# Minibinder edits against a Bacillota propanediol utilization protein

Target, a propanediol utilization protein from Bacillota: MNALGMIECQNIPKGIEAADSMLKAADVSLLTAQAVCAGKYIVLISGDVAAVSAAIEAGATTCGAGLIDKLVIPSIHPQVLSAVVACSDVPQPKALGIMESFSLCVAIKIADAAVKTADISLIEIRLGRGLGGKAFVVFTGDVSACEAAVRAAEATEGAQGLLAQSVVIPAPNMALIRSIY

Starting minibinder: SSEIVRIFRRLVEESPEDAVEYFLAIKDYILSEKDKDKARKLAREIKPIVIELHSKIMVKINYAKSEEEREFWEERAEDLSKWKELRRHLYLN

Folding the sequences together gives this model.
């Protein structure tokens, strides 16, 4: 069982303290712990469901009033884990899909939903990139698969109103692909 | 080969610093391999180990007790990000 958990904290010192609490509370793997735009701090972990759930509760408690959001996905798709740590191994790209989210937790949820529903491959998940602490998800597949992935993201519970924009590029220029890859 | 994978996994458990050096050697080996199917197979086999190593390095960064120690492990994380060189080589023409 491979679960993913995430805490988004409004305060950097509390976020760092929460990361420590999470690692002490259960046997989990730390995927990321970093400050992101707008002075927020995020902590991503993976492990079995019980460990991830326990760590997230400890982190949320430590974060206290500064907790912006938390997430547990009990059976995360393996591609999400690879994409979030920049270790994806995607075959020759076809159409290119890009989704942008105002919520960092939603970005993870929609990436997971998309890859579980449509025949696409995740290239990258970037959390907190750019102004305002937004996130984006980059993926590839046939044009119809990329369109299905966007629809799956739009149908994801909690995503309504938080998807900033999405595009599907049917035949992306290879210079663009090399820049993104 | 299965021997490369076994050694890499053991190094990740015993010495993350040495594991990063071994990853760079595996990367160079994969980049020099002319049979792309063999190269892709080895890359797929080491991928979960690279992700585990990434996690161990992030812990080292988070618990670093000096700026020098933090910088050391951040450099190891940068070395590990050279996975992107493998990806470009194996999957883009």
């Amino acid at each position: 069982m491979n679960a993913l958990g995430m805490i988004e904290c409004q305060n950097i010192p509390k976020g760092i303290e929460a990361a420590d609490s999470m690692l002490k509370a259960a046997d989990v793997s730390l995927l990321t712990a970093q400050a992101v735009c707008a002075g927020k701090y995020i902590v991503l972990i993976s492990g079995d469901v019980a460990a991830v759930s326990a760590a997230i509760e400890a982190g949320a408690t430590t974060c206290g009033a500064g907790l912006i959001d938390k997430l547990v996905i009990p059976s995360i798709h393996p591609q999400v884990l690879s994409a979030v740590v920049a270790c994806s191994d995607v075959p020759q790209p076809k159409a290119l899909g890009i989704m942008e989210s105002f919520s960092l937790c939603v970005a993870i949820k929609i990436a997971d939903a998309a890859v579980k529903t449509a025949d696409i491959s995740l290239i990258e998940i970037r959390l907190g990139r750019g102004l305002g602490g937004k996130a984006f998800v980059v993926f590839t597949g046939d044009v119809s698969a990329c369109e299905a992935a966007v629809r799956a993201a739009e149908a994801t519970e909690g995503a309504q109103g938080l998807l900033a924009q999405s595009v599907v590029i049917p035949a992306p220029n290879m210079a663009l692909i090399r820049s993104i890859y | 080969s299965s021997e490369i994978v076994r050694i890499f996994r053991r190094l990740v458990e015993e010495s993350p610093e040495d594991a990063v050096e071994y990853f760079l050697a595996i990367k160079d080996y994969i980049l020099s391999e002319k049979d792309k199917d063999k190269a892709r197979k080895l890359a797929r086999e080491i991928k979960p180990i690279v992700i585990e190593l990434h996690s161990k390095i992030m812990v080292k960064i988070n618990y670093a007790k000096s700026e020098e120690e933090r910088e050391f492990w951040e450099e190891r994380a940068e070395d590990l990000s050279k996975w992107k060189e493998l990806r470009r080589h194996l999957y883009l023409n």

All structures and effects on binding described here come from computation, not from experiment.

## Asn93Met

Taken on its own, Asn93Met was predicted to disfavor binding relative to the starting design, the first parent. The binder's C-terminal Asn93 had only grazed target Gln92 and Arg178. With methionine, no reliable complex emerged, a result those faint contacts did not explain.

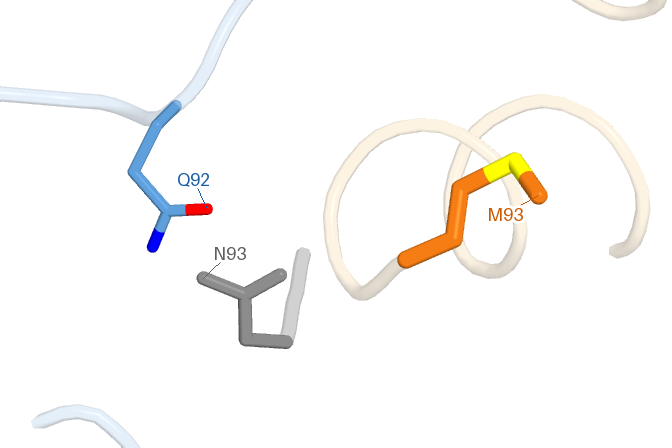
Asn93Met, overlaid on the parent's pose, near target Gln92, with the old side chain gray, the new one orange and target residues blue. Throughout, dashed lines are the polar contacts of just the one model drawn; some don't hold up in repeat predictions, and the text doesn't count them.

## Lys47Arg/Val59Tyr

Set against the parent, Lys47Arg/Val59Tyr had inferior predicted binding. In binder helix 3, Lys47 had made a hydrogen bond to target Ser82 and a salt bridge to Asp89, while Val59 rested on target Leu30. The mutant could not be placed with confidence. Arginine kept the charge, but either larger side chain may have fitted poorly.

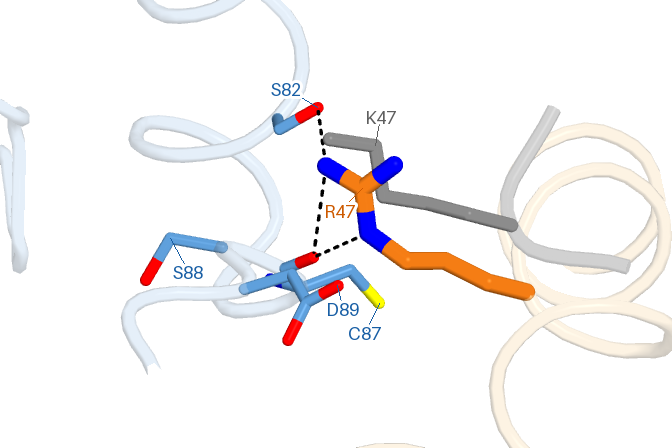
Lys47Arg beside target Ser82, Cys87, Ser88 and Asp89.

## His54Tyr/Arg87Thr

With His54Tyr/Arg87Thr in place, the target was modelled as less well engaged than by the parent. Binder His54 had hydrogen-bonded to the backbone of target Leu31 and touched Val85. Arg87, in binder helix 4, had hydrogen-bonded to target Ser88 and the Tyr181 backbone. The mutant's pose was uncertain, perhaps because tyrosine was too long for one site or threonine too short for the other.

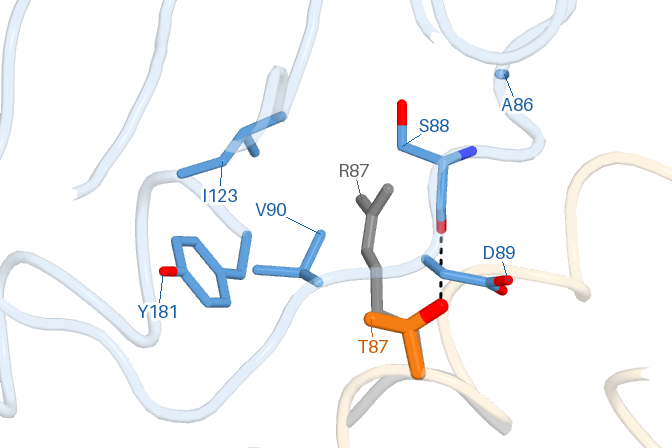
Arg87Thr near target Ser88, Ile123 and Tyr181.

## Ala43Arg

By itself, Ala43Arg appeared binding-neutral in the prediction, and the parent was retained. Ala43 in binder helix 3 had no consistent contact, whereas arginine reached the backbone of target Ser88 and formed a salt bridge with Asp89. Meanwhile, binder Trp83 lost its bond to Ser88, and binder Tyr91 lost contacts with target Asp89 and Gln92. Gains and losses along this target loop may have cancelled.

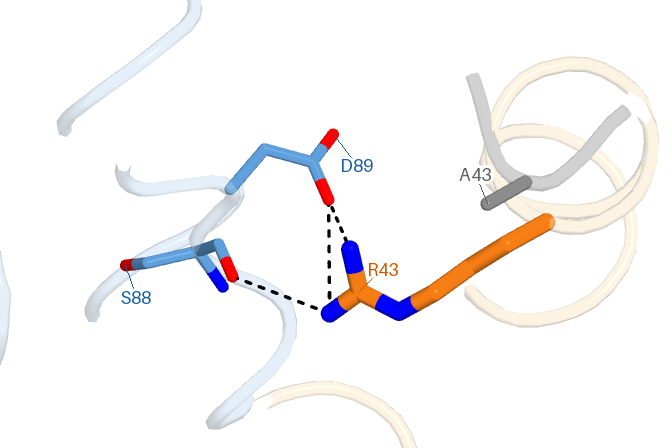
Ala43Arg next to target Ser88 and Asp89.

## Trp83Tyr

Compared with the parent, Trp83Tyr was indistinguishable in predicted binding and was not kept. Trp83 in binder helix 4 had lain against target Cys87 and hydrogen-bonded to the backbone of Cys87 and Ser88. Tyrosine preserved only the packing, suggesting that the ring mattered more than the hydrogen bonds.

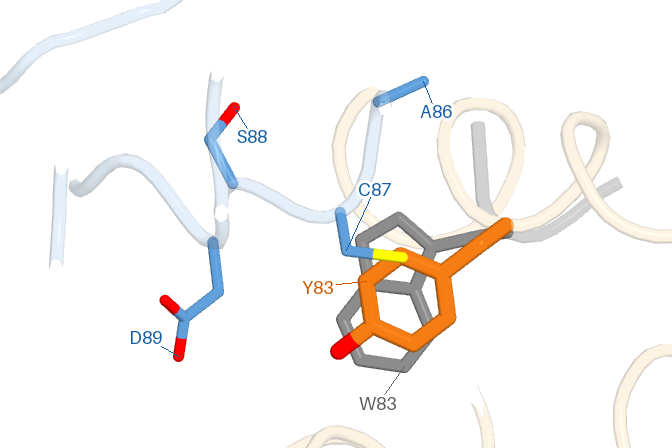
Trp83Tyr beside target Ala86, Cys87, Ser88 and Asp89.

## Arg87Lys/Asn93Tyr

Carrying Arg87Lys/Asn93Tyr, the binder was expected to engage the target worse than the parent did. No dependable pose was found. Lysine kept the charge of binder Arg87 but lacked the branched guanidinium group suited to bonding with both target Ser88 and Tyr181. The bulky replacement for the binder's lightly engaged Asn93 could equally have contributed.

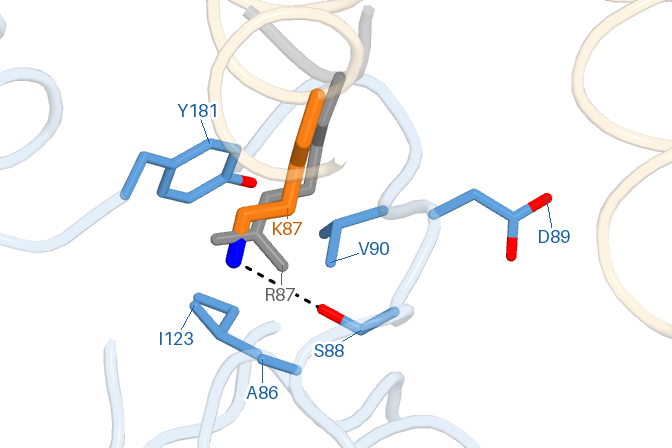
Arg87Lys near target Ser88, Ile123 and Tyr181.

## Lys47Phe/Arg87Gly

Taken together, Lys47Phe/Arg87Gly appeared to disfavor binding in the model. The pair removed the binder side chains that bonded to target Ser82, Asp89, Ser88 and Tyr181, and the mutant's placement was unresolved. Glycine might also have loosened binder helix 4.

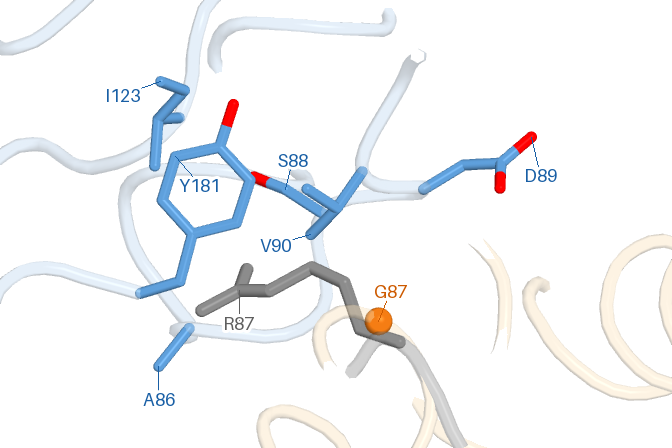
Arg87Gly with target Ser88, Asp89 and Tyr181.

## Lys47Ala/Trp83Val

Next to the parent, Lys47Ala/Trp83Val showed inferior computed binding. Binder Lys47 and Trp83 had together covered target Cys87, Ser88 and Asp89. The two small replacements yielded no trustworthy complex, plausibly because they offered that loop too little surface.

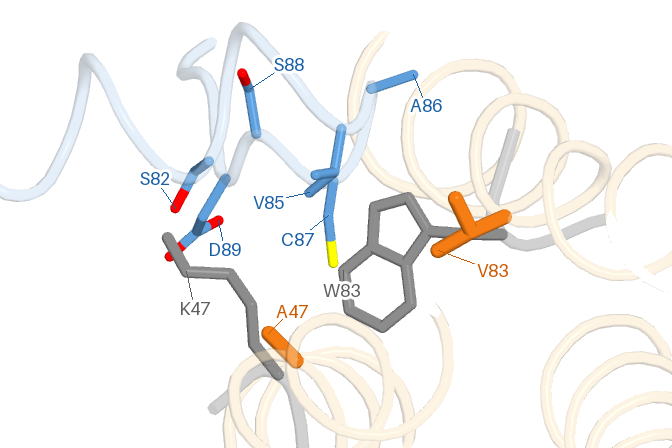
Lys47Ala/Trp83Val facing target Ser82, Cys87, Ser88 and Asp89.

## Tyr91Glu/Leu92Ser

With Tyr91Glu/Leu92Ser, predicted engagement fell below the parent's. Near the binder's C terminus, Tyr91 had lain along target Asp89, Val90 and Pro91, while Leu92 nestled among target Pro93, Ile177, Arg178 and Tyr181. The mutant had no well-defined pose. Polar replacements probably suited this largely nonpolar patch poorly, and glutamate may have been repelled by Asp89.

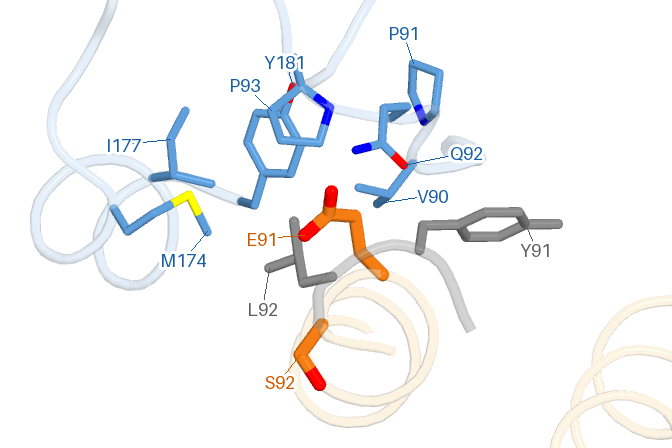
Tyr91Glu/Leu92Ser by target Val90, Pro91, Pro93, Ile177 and Tyr181.

## Lys47Ile/Trp83Phe

As a pair, Lys47Ile/Trp83Phe was predicted to favor binding, and this mutant became the parent. Binder Ile47 still touched target Asp89 and Phe83 still touched target Cys87, though the original hydrogen bonds and salt bridge were gone. Binder Arg44 took over the salt bridge to Asp89, and binder Val50 joined the packing on Cys87.

Elsewhere, binder Arg87 lost a hydrogen bond to target Ser88, and binder Tyr91 lost its packing on Asp89 and a backbone bond to target Gln92. A more hydrophobic seat for Cys87, with Asp89 still paired, may have outweighed these losses, but neither edit could be credited alone.

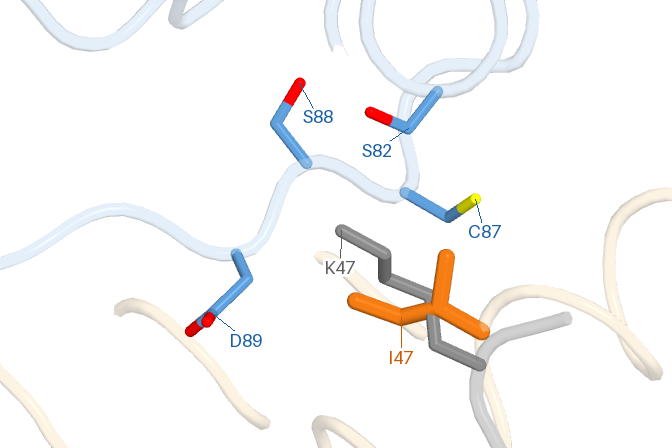
Lys47Ile beside target Ser82, Cys87, Ser88 and Asp89.

## Lys84Glu

The Lys84Glu mutant was inferior to the new parent in predicted binding. Lys84 in binder helix 4 had just brushed target Ala86, Ile180 and Tyr181, and in the starting design it lay near the like charge of target Arg126. Reversing the charge nevertheless left the complex uncertain, and the contacts gave no clear reason.

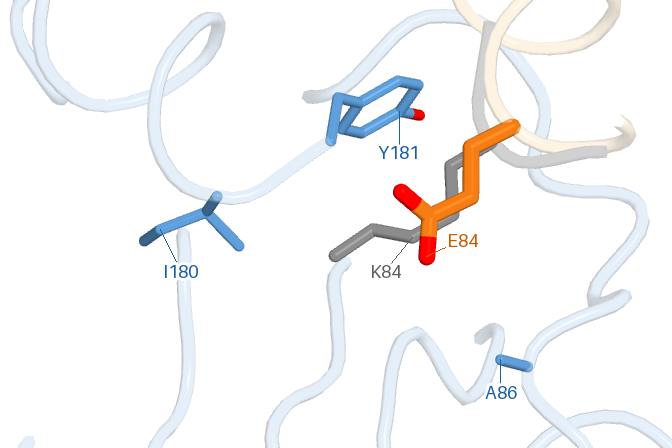
Lys84Glu near target Ala86, Ile180 and Tyr181.

## Ile7Thr/Met58Gln

With Ile7Thr/Met58Gln in place, the target was predicted to be engaged better than by the parent, and both edits were carried forward. Position 7 in binder helix 1 made no lasting target contact before or after. Gln58 in helix 3 leaned on target Leu30, as methionine had. Binder Ser55 and Tyr63 stopped packing against target Ser29 and Asp20, respectively. The contacts did not account for the gain or show which edit produced it.

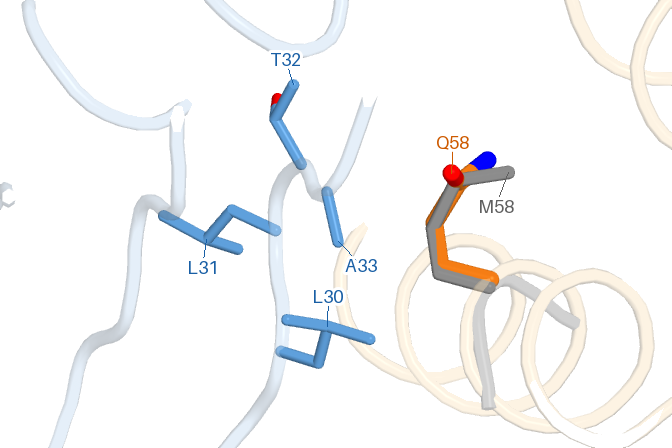
Met58Gln alongside target Leu30, Leu31, Thr32 and Ala33.

## Phe83Leu/Tyr91Ala

In combination, Phe83Leu/Tyr91Ala appeared to disfavor modelled binding strongly. Binder Phe83 had covered target Cys87. In this parent, binder Tyr91 hydrogen-bonded to target Asp89 and packed against Val90 and Pro91. No credible pose remained, possibly because the target loop lost two aromatic partners at once.

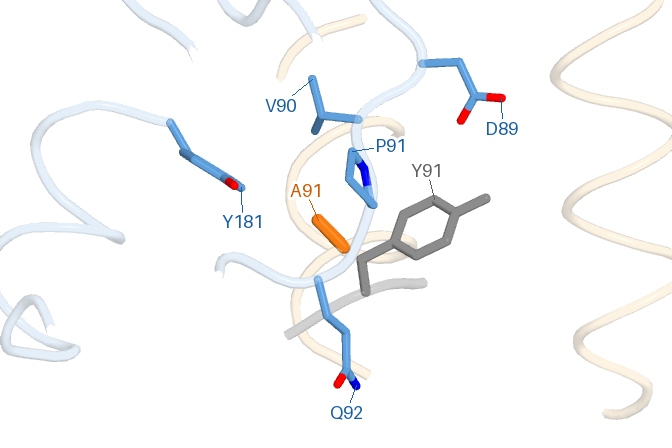
Tyr91Ala with target Asp89, Val90, Pro91 and Gln92.

## Ile51Val/Lys84Gly

Set against the parent, Ile51Val/Lys84Gly was far inferior in computed binding. Ile51 in binder helix 3 had fitted among target Leu81, Ser82, Val85 and Cys87, while binder Lys84 sat near target Arg126. The mutant's position could not be established. Valine may have underfilled the hydrophobic site, or glycine may have destabilized helix 4.

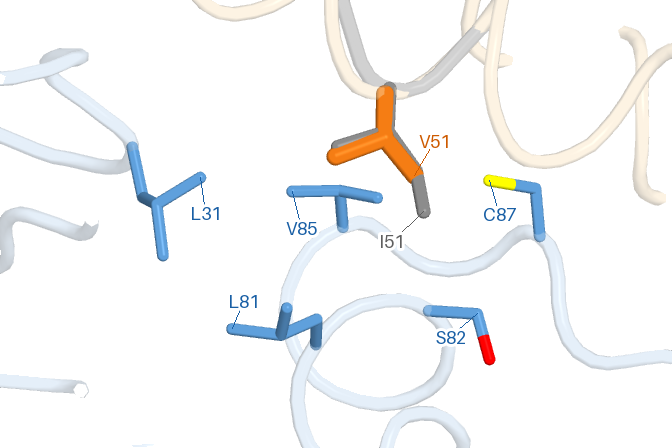
Ile51Val among target Leu81, Ser82, Val85 and Cys87.

## Ser55Ala/Tyr91His

With Ser55Ala/Tyr91His, the binder was predicted to engage the target much worse than the parent did, and no convincing complex emerged. Alanine removed the hydroxyl through which binder Ser55 had bonded to the backbone of target Leu30. Histidine shortened the side chain that had spanned target Asp89, Val90 and Pro91. Either change could have been responsible.

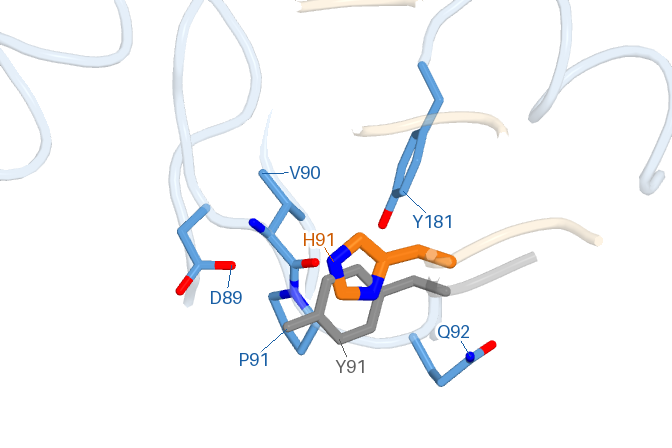
Tyr91His by target Asp89, Val90, Pro91 and Gln92.

## Arg87Tyr

Taken alone, Arg87Tyr was computed to disfavor binding. In this parent, binder Arg87 hydrogen-bonded to the backbone of target Ser88 and Ile123 and lay against Tyr181. Tyrosine instead bonded to the backbone of target Ala86, Cys87 and Ser88 and packed on the latter two. These local contacts apparently could not replace arginine's reach toward Ile123 and Tyr181, or its charge.

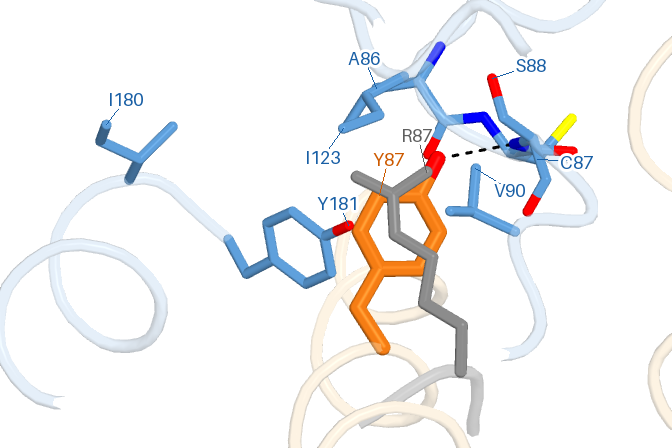
Arg87Tyr amid target Ala86, Cys87, Ser88, Ile123 and Tyr181.

## Asn62Phe

Compared with the parent, Asn62Phe had far superior predicted binding and was kept. Asn62 in binder helix 3 had made a hydrogen bond to target Tyr41. Phenylalanine gave that up and settled against target Ile16, Ala19, Asp20, Leu23 and Ala33. Burying a ring in this mostly nonpolar site between a helix and a strand probably repaid the lost bond many times over.

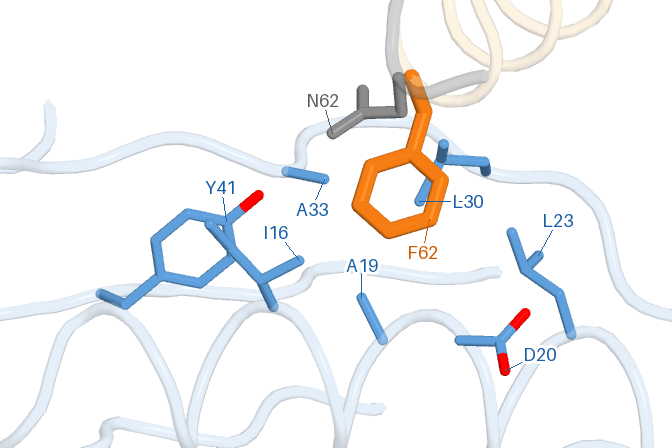
Asn62Phe with target Ile16, Ala19, Asp20, Leu23, Ala33 and Tyr41.

## What the predictions favor

The best design carried Ile7Thr/Lys47Ile/Met58Gln/Asn62Phe/Trp83Phe. Its interface was modelled with confidence, and its predicted binding was far better than the starting design's.

Final minibinder: SSEIVRTFRRLVEESPEDAVEYFLAIKDYILSEKDKDKARKLAREIIPIVIELHSKIQVKIFYAKSEEEREFWEERAEDLSKFKELRRHLYLN

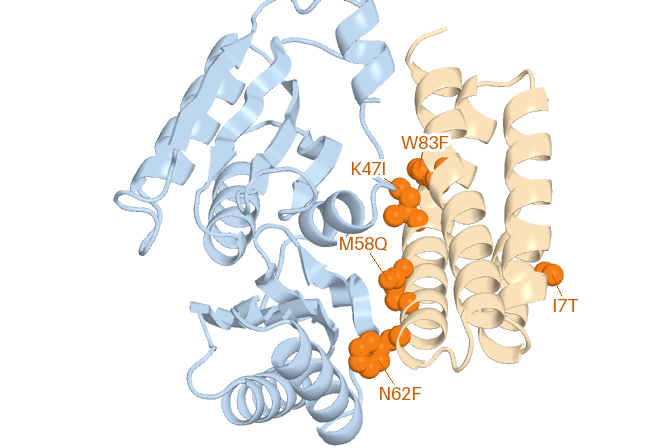
The whole final complex, with the target pale blue, the binder pale orange and side chains that differ from the start as orange spheres.

Along binder helix 3, the predictions favored hydrophobic packing, most clearly phenylalanine at 62 against the target site around Ile16 and Leu23. Binder Ile51 covered target Leu81 and Val85, and binder Gln58 and Val59 lay on target Leu30. Binder His54, Ser55 and Tyr63 added hydrogen bonds to the target's Leu31 backbone, Leu30 backbone and Asp20, respectively.

The target loop from Cys87 to Pro91 was best served by nonpolar binder residues at 47 and 50, aromatic rings at 83 and 91, and a positive partner for Asp89, here binder Arg44. At the target's C-terminal end, binder Arg87 and Arg88 met Tyr181, while binder Leu92 occupied the patch around target Pro93 and Ile177.

The predictions argued against replacing binder Arg87, reversing the charge at 84 and putting methionine at 93. Mutants that shrank binder Ile51, Tyr91 or Leu92, or removed the ring at 83, also fared worse, though each carried a second edit. Additional polar contacts to the target loop brought no predicted gain when they displaced existing ones.